The starting design was a 115-residue nanobody (VHH) set against a capsular biosynthesis protein from Phycisphaerae. All structures and outcomes described here were computed rather than measured, with each change in binding reflecting how a structure prediction rated that variant's interface.

Target: MARQKSIMVDLDGVLCSEEAFHDRPLAQPLPGAQDAVRRLRAAGYIVVIYTARSWGEYRVTRQWLDDHGFEYDGLHMGKPVADYWIDDRAIAFTSWTEALPKIPGLQA

Starting nanobody: EVQLVESGGGLVQTGDSLRLSCAASGSTLTNYSAAWFRQAPGKQRELVARVLSSGSASYADFAKVRFTISRDTAKQTVYLQMSSLRPEDTAVYYCAVYVRHREYWGQGTQVTVSS

In silico complex, binder last:
Amino acid sequence: MARQKSIMVDLDGVLCSEEAFHDRPLAQPLPGAQDAVRRLRAAGYIVVIYTARSWGEYRVTRQWLDDHGFEYDGLHMGKPVADYWIDDRAIAFTSWTEALPKIPGLQA
Amino acid sequence: EVQLVESGGGLVQTGDSLRLSCAASGSTLTNYSAAWFRQAPGKQRELVARVLSSGSASYADFAKVRFTISRDTAKQTVYLQMSSLRPEDTAVYYCAVYVRHREYWGQGTQVTVSS
């Protein structure tokens, strides 16, 4: 049986515009973000949104995602803020147009 | 690391216009929001204008008609166009940028409006 694939997807600057704390309700989906999440799930990935937003923002963050039509499998708050990440399973994000071809099963 | 440097301030007369610039260096900025604040002597720092990462701008009541915030992403520069300046606009103007969950501030540029 093939192993269930999973992918951790950042929120601010990846799925939505990154706004200051008090402006987060005004954040807008980034181009292609909802479609990208849908395609990840259709390709068999369990999609977990992993955000640096605190657990105190869980409900408003979930509501924002739902209001903007994101179809994801999990939401995990509290990702540490760091200047750099060194990781052998990371994709450096600039846009969904550039990111999707780097993901197995999502080549356009 | 992001560093912000404001420029364009100076001494002007009532009714004049000024354009403040805030140049960002140190890192390429994408998906950021920016704001201008001001602080007059003896007063608390107050928001003048902000532009969301998404591109929408909003203004304090005193700035709505007379000031415009904008960005040039290619130059990594944030602007505040000020028109119809008044003596009460005299203050140090600060640029702030929020990006990657961090807030960065410039050291400020002085604007002085004489009658």

Residues are numbered sequentially along each chain, not by an antibody scheme. The nanobody sat on an acidic surface made largely of loops. In its CDR2, R50 formed a salt bridge with target D23, and L52 lay against target E19, D23 and L26. Binder S53 and S54 hydrogen-bonded through their backbones to target E19.

In CDR3, Y98 rested on target E18, E19 and A20 and hydrogen-bonded to target R24. The backbones of binder R100 and H101 bonded to target E18, while H101 also touched target D12, A52 and V81. Binder R102 paired with target D83.

Each variant was built on the best design so far, called the template, and compared with it.

## Variant 1: R102L

The CDR3 edit R102L ranked worse than the starting design. Arginine had made a salt bridge with target D83, which the uncharged leucine could not supply. That loss is a likely cause, although the variant had no reliable pose in which to check it. The starting design remained the template.

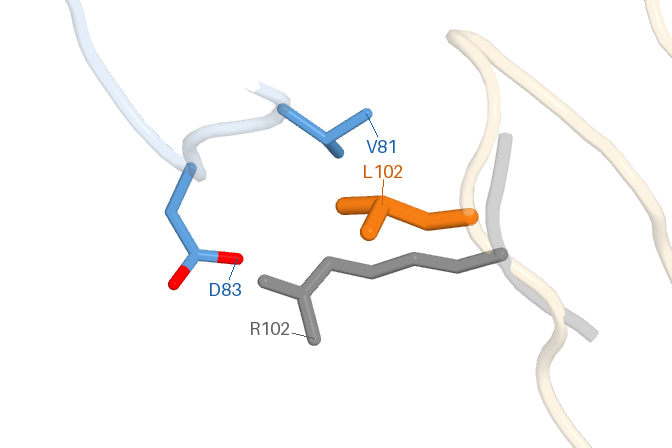
R102L beside target V81 and D83, with the old side chain in gray, the new one in orange and target residues in blue. The close-ups each come from a single predicted structure, whose polar contacts are dashed; only those that persist from model to model count as bonds in the text.

## Variant 2: R50L and S53T

With R50L and S53T in CDR2, predicted affinity was far lower, and neither edit was kept. The nanobody could not be placed with confidence. Leucine removed the charge that had paired with target D23, whereas threonine preserved a hydroxyl near target S17, E18 and E19. Chemistry points to R50L, but this variant did not separate the edits.

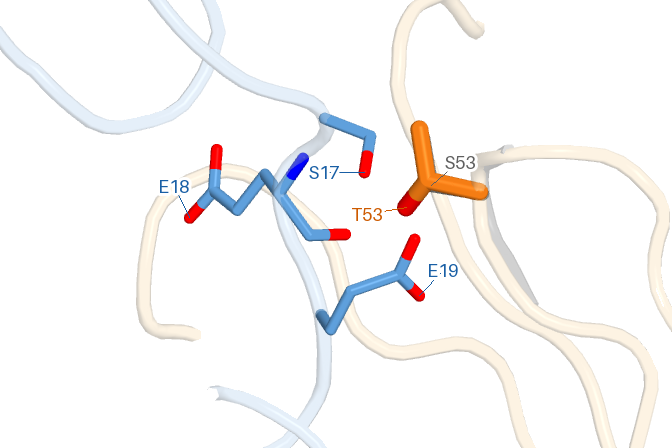
S53T near target S17, E18 and E19, with the variant laid onto the template's pose.

## Variant 3: S53T and H101Y

Pairing S53T in CDR2 with H101Y in CDR3 made the modelled interaction stronger. T53 kept the backbone bond to target E19 and added side-chain hydrogen bonds to that glutamate and to the backbone of target E18. Y101 retained the histidine's contacts and gained a hydrogen bond to target D12, presumably through the longer reach of its hydroxyl. Either edit could account for the gain, and both entered the template.

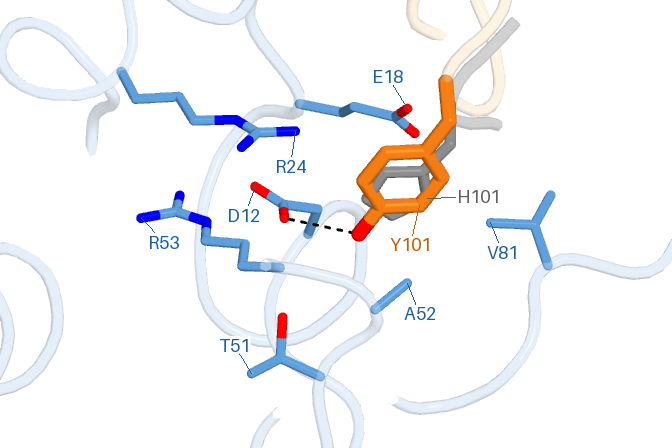
H101Y among target D12, E18, A52 and V81.

## Variant 4: R100P and R102Y

The CDR3 pair R100P and R102Y underperformed by a wide margin in silico and was discarded. No dependable pose emerged. Proline restricts the backbone and lacks an amide hydrogen, so it may have disturbed the bond from position 100 to target E18. Tyrosine, for its part, could not replace the salt bridge to target D83.

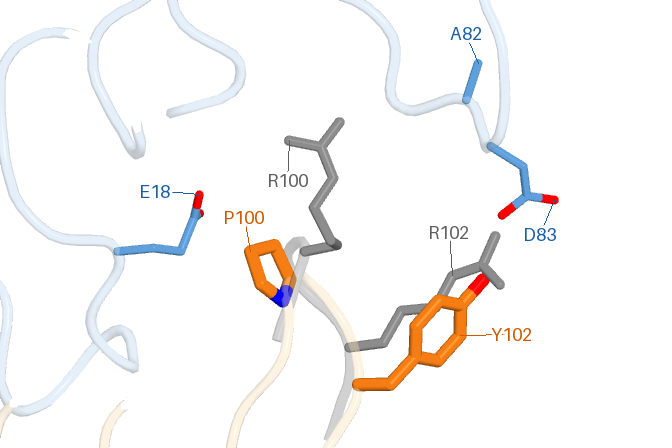
R100P and R102Y with target E18, A82 and D83.

## Variant 5: L52M and T53V

L52M and T53V, both in CDR2, lowered predicted affinity, so the template stood. Methionine touched the same target residues as leucine, though binder R50 no longer packed against target D23. Valine, similar in shape to threonine but without its hydroxyl, kept the backbone bond to target E19 and lost the side-chain bonds to target E18 and E19. Those missing bonds offer a plausible explanation, without excluding a cost from methionine.

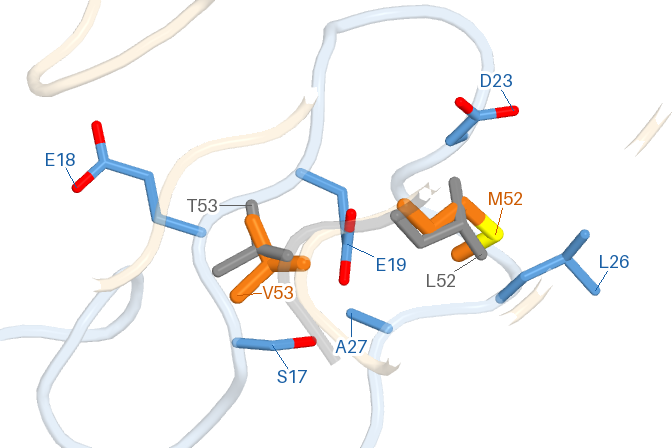
L52M and T53V facing target S17, E18, E19, D23 and L26.

## Variant 6: S33N and T53I

A variant carrying S33N in CDR1 and T53I in CDR2 ranked far worse and was set aside. Its placement was too uncertain to read contacts from. In the template, S33 had only grazed target E19 and A20, while T53 had hydrogen-bonded to target E18 and E19. The larger, nonpolar isoleucine probably suited that polar spot poorly; asparagine's share is unknown.

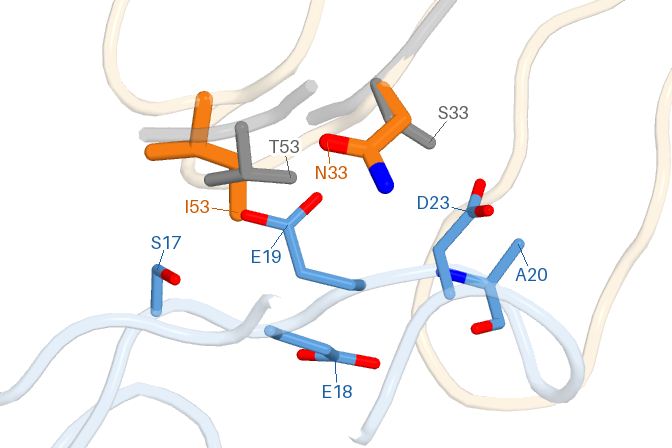
S33N and T53I near target S17, E18, E19, A20 and D23, with the variant superimposed on the template's pose.

## Variant 7: L52R and T53F

When CDR2 received L52R and T53F, the modelled interaction became much weaker, and the template was retained. The prediction settled on no clear arrangement. Arginine might seem a match for target E19 and D23, but leucine had also lain against the hydrophobic target L26. Disruption of that packing, or a bulky ring in place of threonine's hydroxyl, could explain the drop.

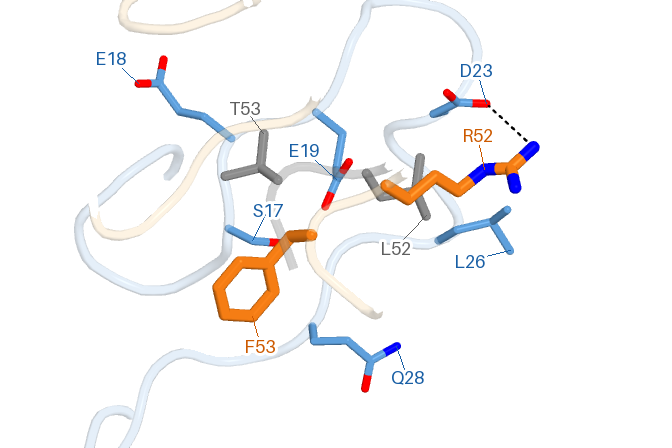
L52R and T53F alongside target S17, E18, E19, D23 and L26.

## Variant 8: S33W

The single CDR1 edit S33W far outperformed the template in silico. Where serine had scarcely reached target E19 and A20, tryptophan packed against both and hydrogen-bonded to target D23. The indole appears to have filled unused space with a broad surface while offering its ring NH to a carboxylate. W33 joined T53 and Y101 in the template.

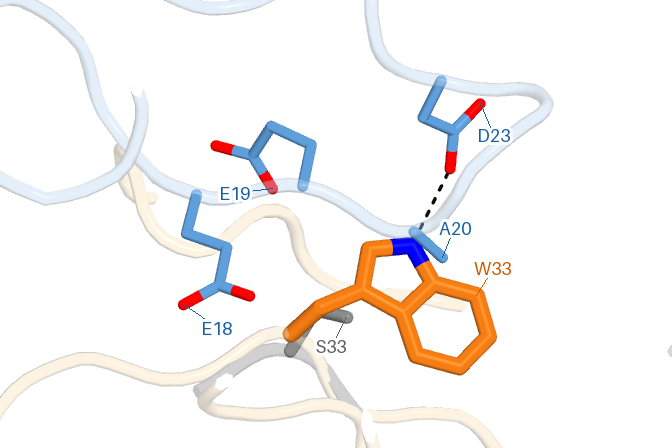
S33W next to target E18, E19, A20 and D23.

## Variant 9: V99K

V99K in CDR3 left predicted affinity essentially unchanged. Lysine, like valine before it, made only glancing contact with target E18 and formed no salt bridge. A positive charge seemingly gained little from merely being near an acidic residue. The template kept V99.

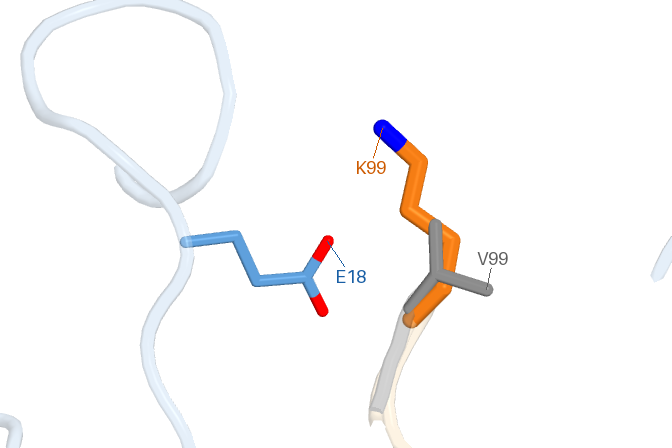
V99K near target E18.

## Variant 10: W33P

With W33P in CDR1, the design ranked far worse. Proline still touched target E19 but gave up the packing on target A20 and the hydrogen bond to target D23. The effect extended to CDR2, where S54 lost its backbone bond to target E19 and its contact with target Q28. Tryptophan may therefore have helped seat the neighboring loop, or proline may have distorted the local backbone. W33 stayed.

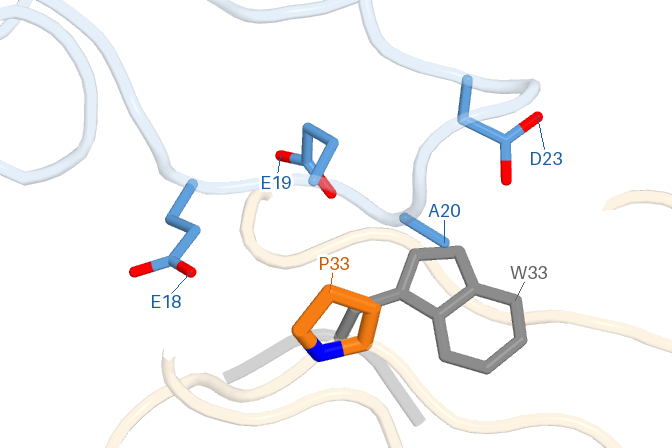
W33P with target E18, E19, A20 and D23.

## Variant 11: V99K and R100N

Together, V99K and R100N in CDR3 gave higher predicted affinity, and both were carried forward. The contacts did not explain the gain: position 99 still only brushed target E18, and N100 made the same backbone bond to it as arginine had. Since V99K alone had been neutral on the same template, R100N appears to have made the difference, by itself or in concert with the lysine.

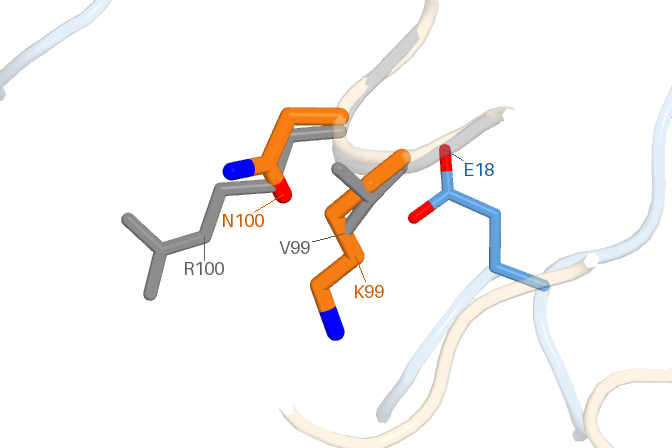
V99K and R100N beside target E18.

## Variant 12: L52H

The CDR2 edit L52H sharply weakened the modelled interaction and was not adopted. Leucine had fitted against target E19, D23 and L26, whereas the histidine variant had no trustworthy pose. This edit isolated position 52, and it suggests that a flat, polar ring is a poor substitute for aliphatic packing there, despite the acidic neighbors.

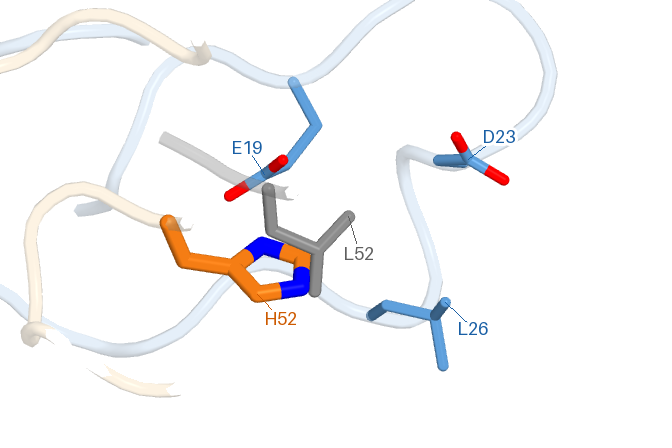
L52H facing target E19, D23 and L26.

## Variant 13: R50Y and K99M

Predicted affinity fell steeply with R50Y in CDR2 and K99M in CDR3, leaving the template as it was. The complex could not be modelled with confidence. Position 99 had hardly engaged the target and had accepted either valine or lysine. The likelier cause was thus the loss of the salt bridge from R50 to target D23, though the edits were not tested apart.

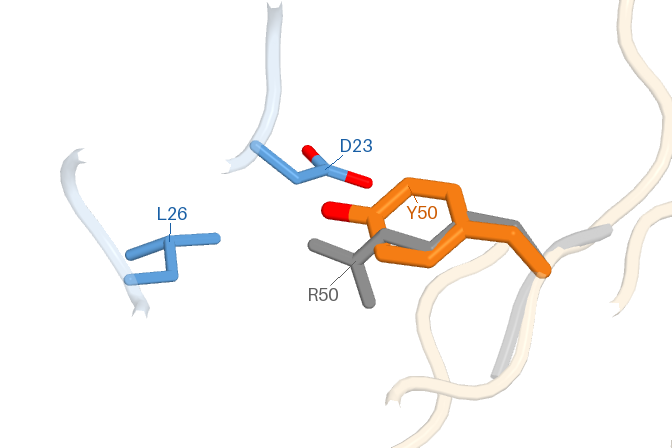
R50Y near target D23 and L26, with the variant overlaid on the template's pose.

## Variant 14: Y101F and R102G

Y101F and R102G in CDR3 underperformed heavily in silico, and both were dropped. Phenylalanine preserved the packing on target D12, A52 and V81 and the backbone bond to target E18, but had no hydroxyl to bond with D12. Glycine lost the salt bridge to target D83, made no lasting contact and may have loosened the loop. Ring packing alone apparently could not make up for these combined losses.

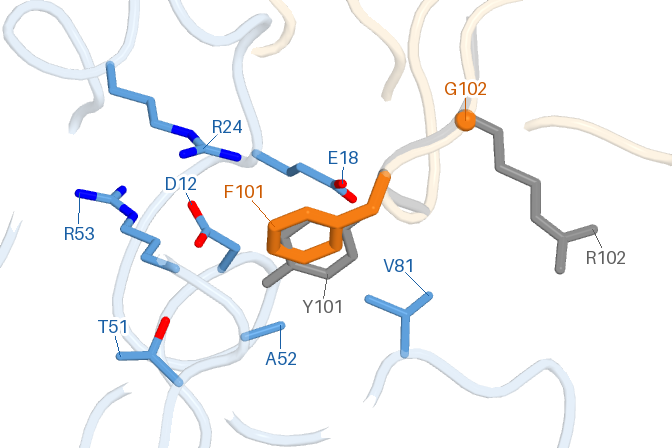
Y101F and R102G with target D12, E18, A52 and V81.

## Variant 15: T53S and N100R

T53S in CDR2 and N100R in CDR3, both returns to starting residues, ranked worse and were not kept. Position 100 held its backbone bond to target E18, and binder W33 gained packing on target D23. Serine, however, retained only the backbone bond to target E19. Threonine's methyl group may help orient its hydroxyl for bonding, although undoing R100N could also have contributed.

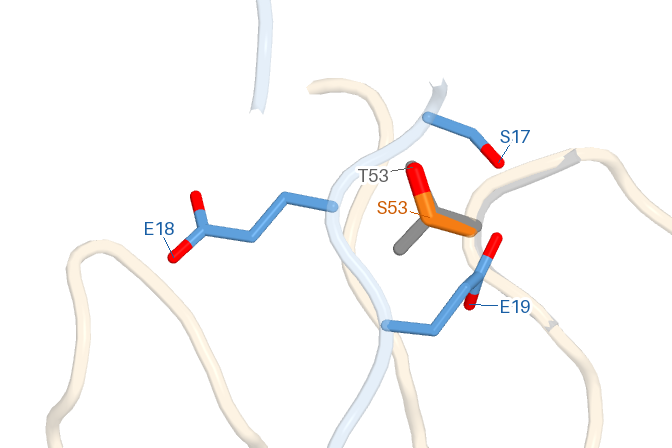
T53S beside target S17, E18 and E19.

## Variant 16: L52D and Y101H

Combining L52D in CDR2 with Y101H in CDR3 made the modelled interaction far weaker, so the template was unchanged. No convincing pose was found. Aspartate would bring a negative charge close to target E19 and D23, where repulsion is likely. Histidine had been accommodated at position 101 in the starting design, but without tyrosine's hydrogen bond to target D12. Both edits may have carried a cost.

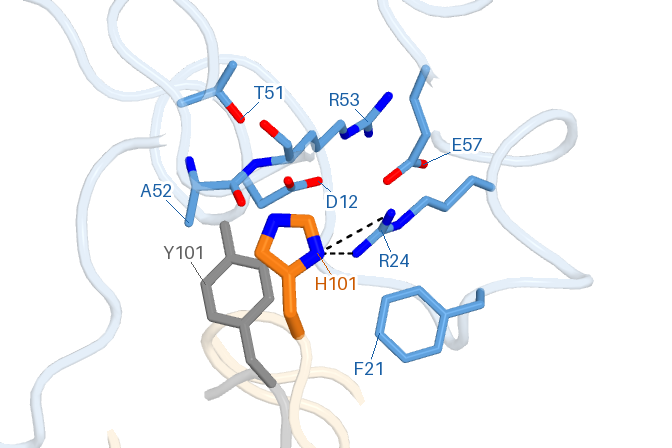
Y101H among target D12, R24, T51, A52 and R53.

## Variant 17: S54Q and N100Q

The variant with S54Q in CDR2 and N100Q in CDR3 had lower predicted affinity and did not replace the template. Q100 maintained the backbone bond to target E18. Q54 still touched target Q28 but lost its backbone bond to target E19, perhaps because the longer side chain shifted the loop. That was the visible loss, though an effect of N100Q cannot be excluded.

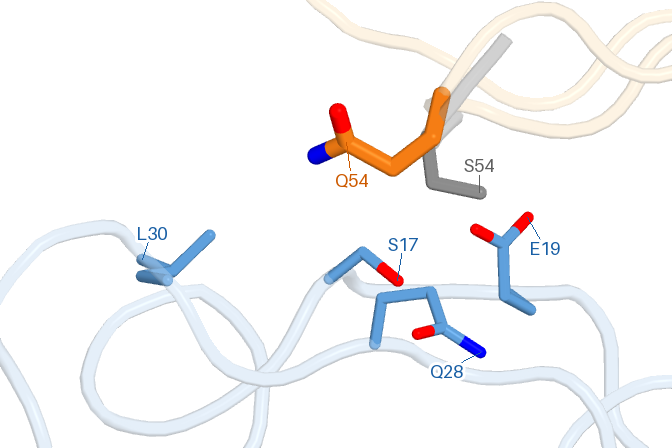
S54Q near target S17, E19, Q28 and L30.

## The final design

The best design was variant 11, which carried S33W, S53T, V99K, R100N and H101Y. It ranked far better than the starting nanobody, and its interface was predicted with confidence.

Final nanobody: EVQLVESGGGLVQTGDSLRLSCAASGSTLTNYWAAWFRQAPGKQRELVARVLTSGSASYADFAKVRFTISRDTAKQTVYLQMSSLRPEDTAVYYCAVYKNYREYWGQGTQVTVSS

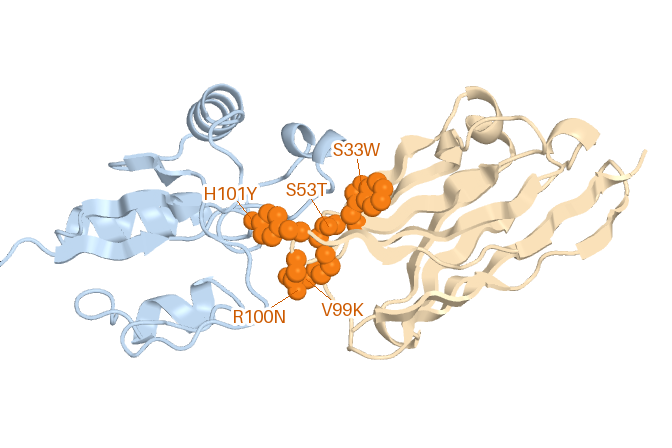
The whole final complex, with the target in pale blue, the binder in pale orange and side chains that differ from the start as orange spheres.

## What the target wants

The predictions favored a binder that surrounded the target stretch from S17 to A20 with packing and hydrogen bonds, and that met target D23 and D83 with arginines at binder positions 50 and 102. The clearest single gain came from tryptophan at binder position 33, covering target E19 and A20 while bonding to D23.

Elsewhere on the binder, the favored residues were an aliphatic leucine at 52 against target L26, a threonine at 53 with its hydroxyl bonded to target E18 and E19, and a small serine at 54. Tyrosine at 101 combined ring packing with a hydrogen bond to target D12. Binder Y98 also lay across the site but was never varied. Position 100 made contact through its backbone, with asparagine preferred for reasons the contacts did not reveal, while 99 accepted valine or lysine.

The predictions disfavored proline at binder position 33, histidine at 52 and leucine at 102, each tested alone. Less directly, paired edits argued against removing R50, putting a charge at 52, placing nonpolar side chains at 53, lengthening 54, introducing proline at 100 or removing the hydroxyl at 101. Although the site was acidic, positive charge appeared to help only where it formed a specific salt bridge.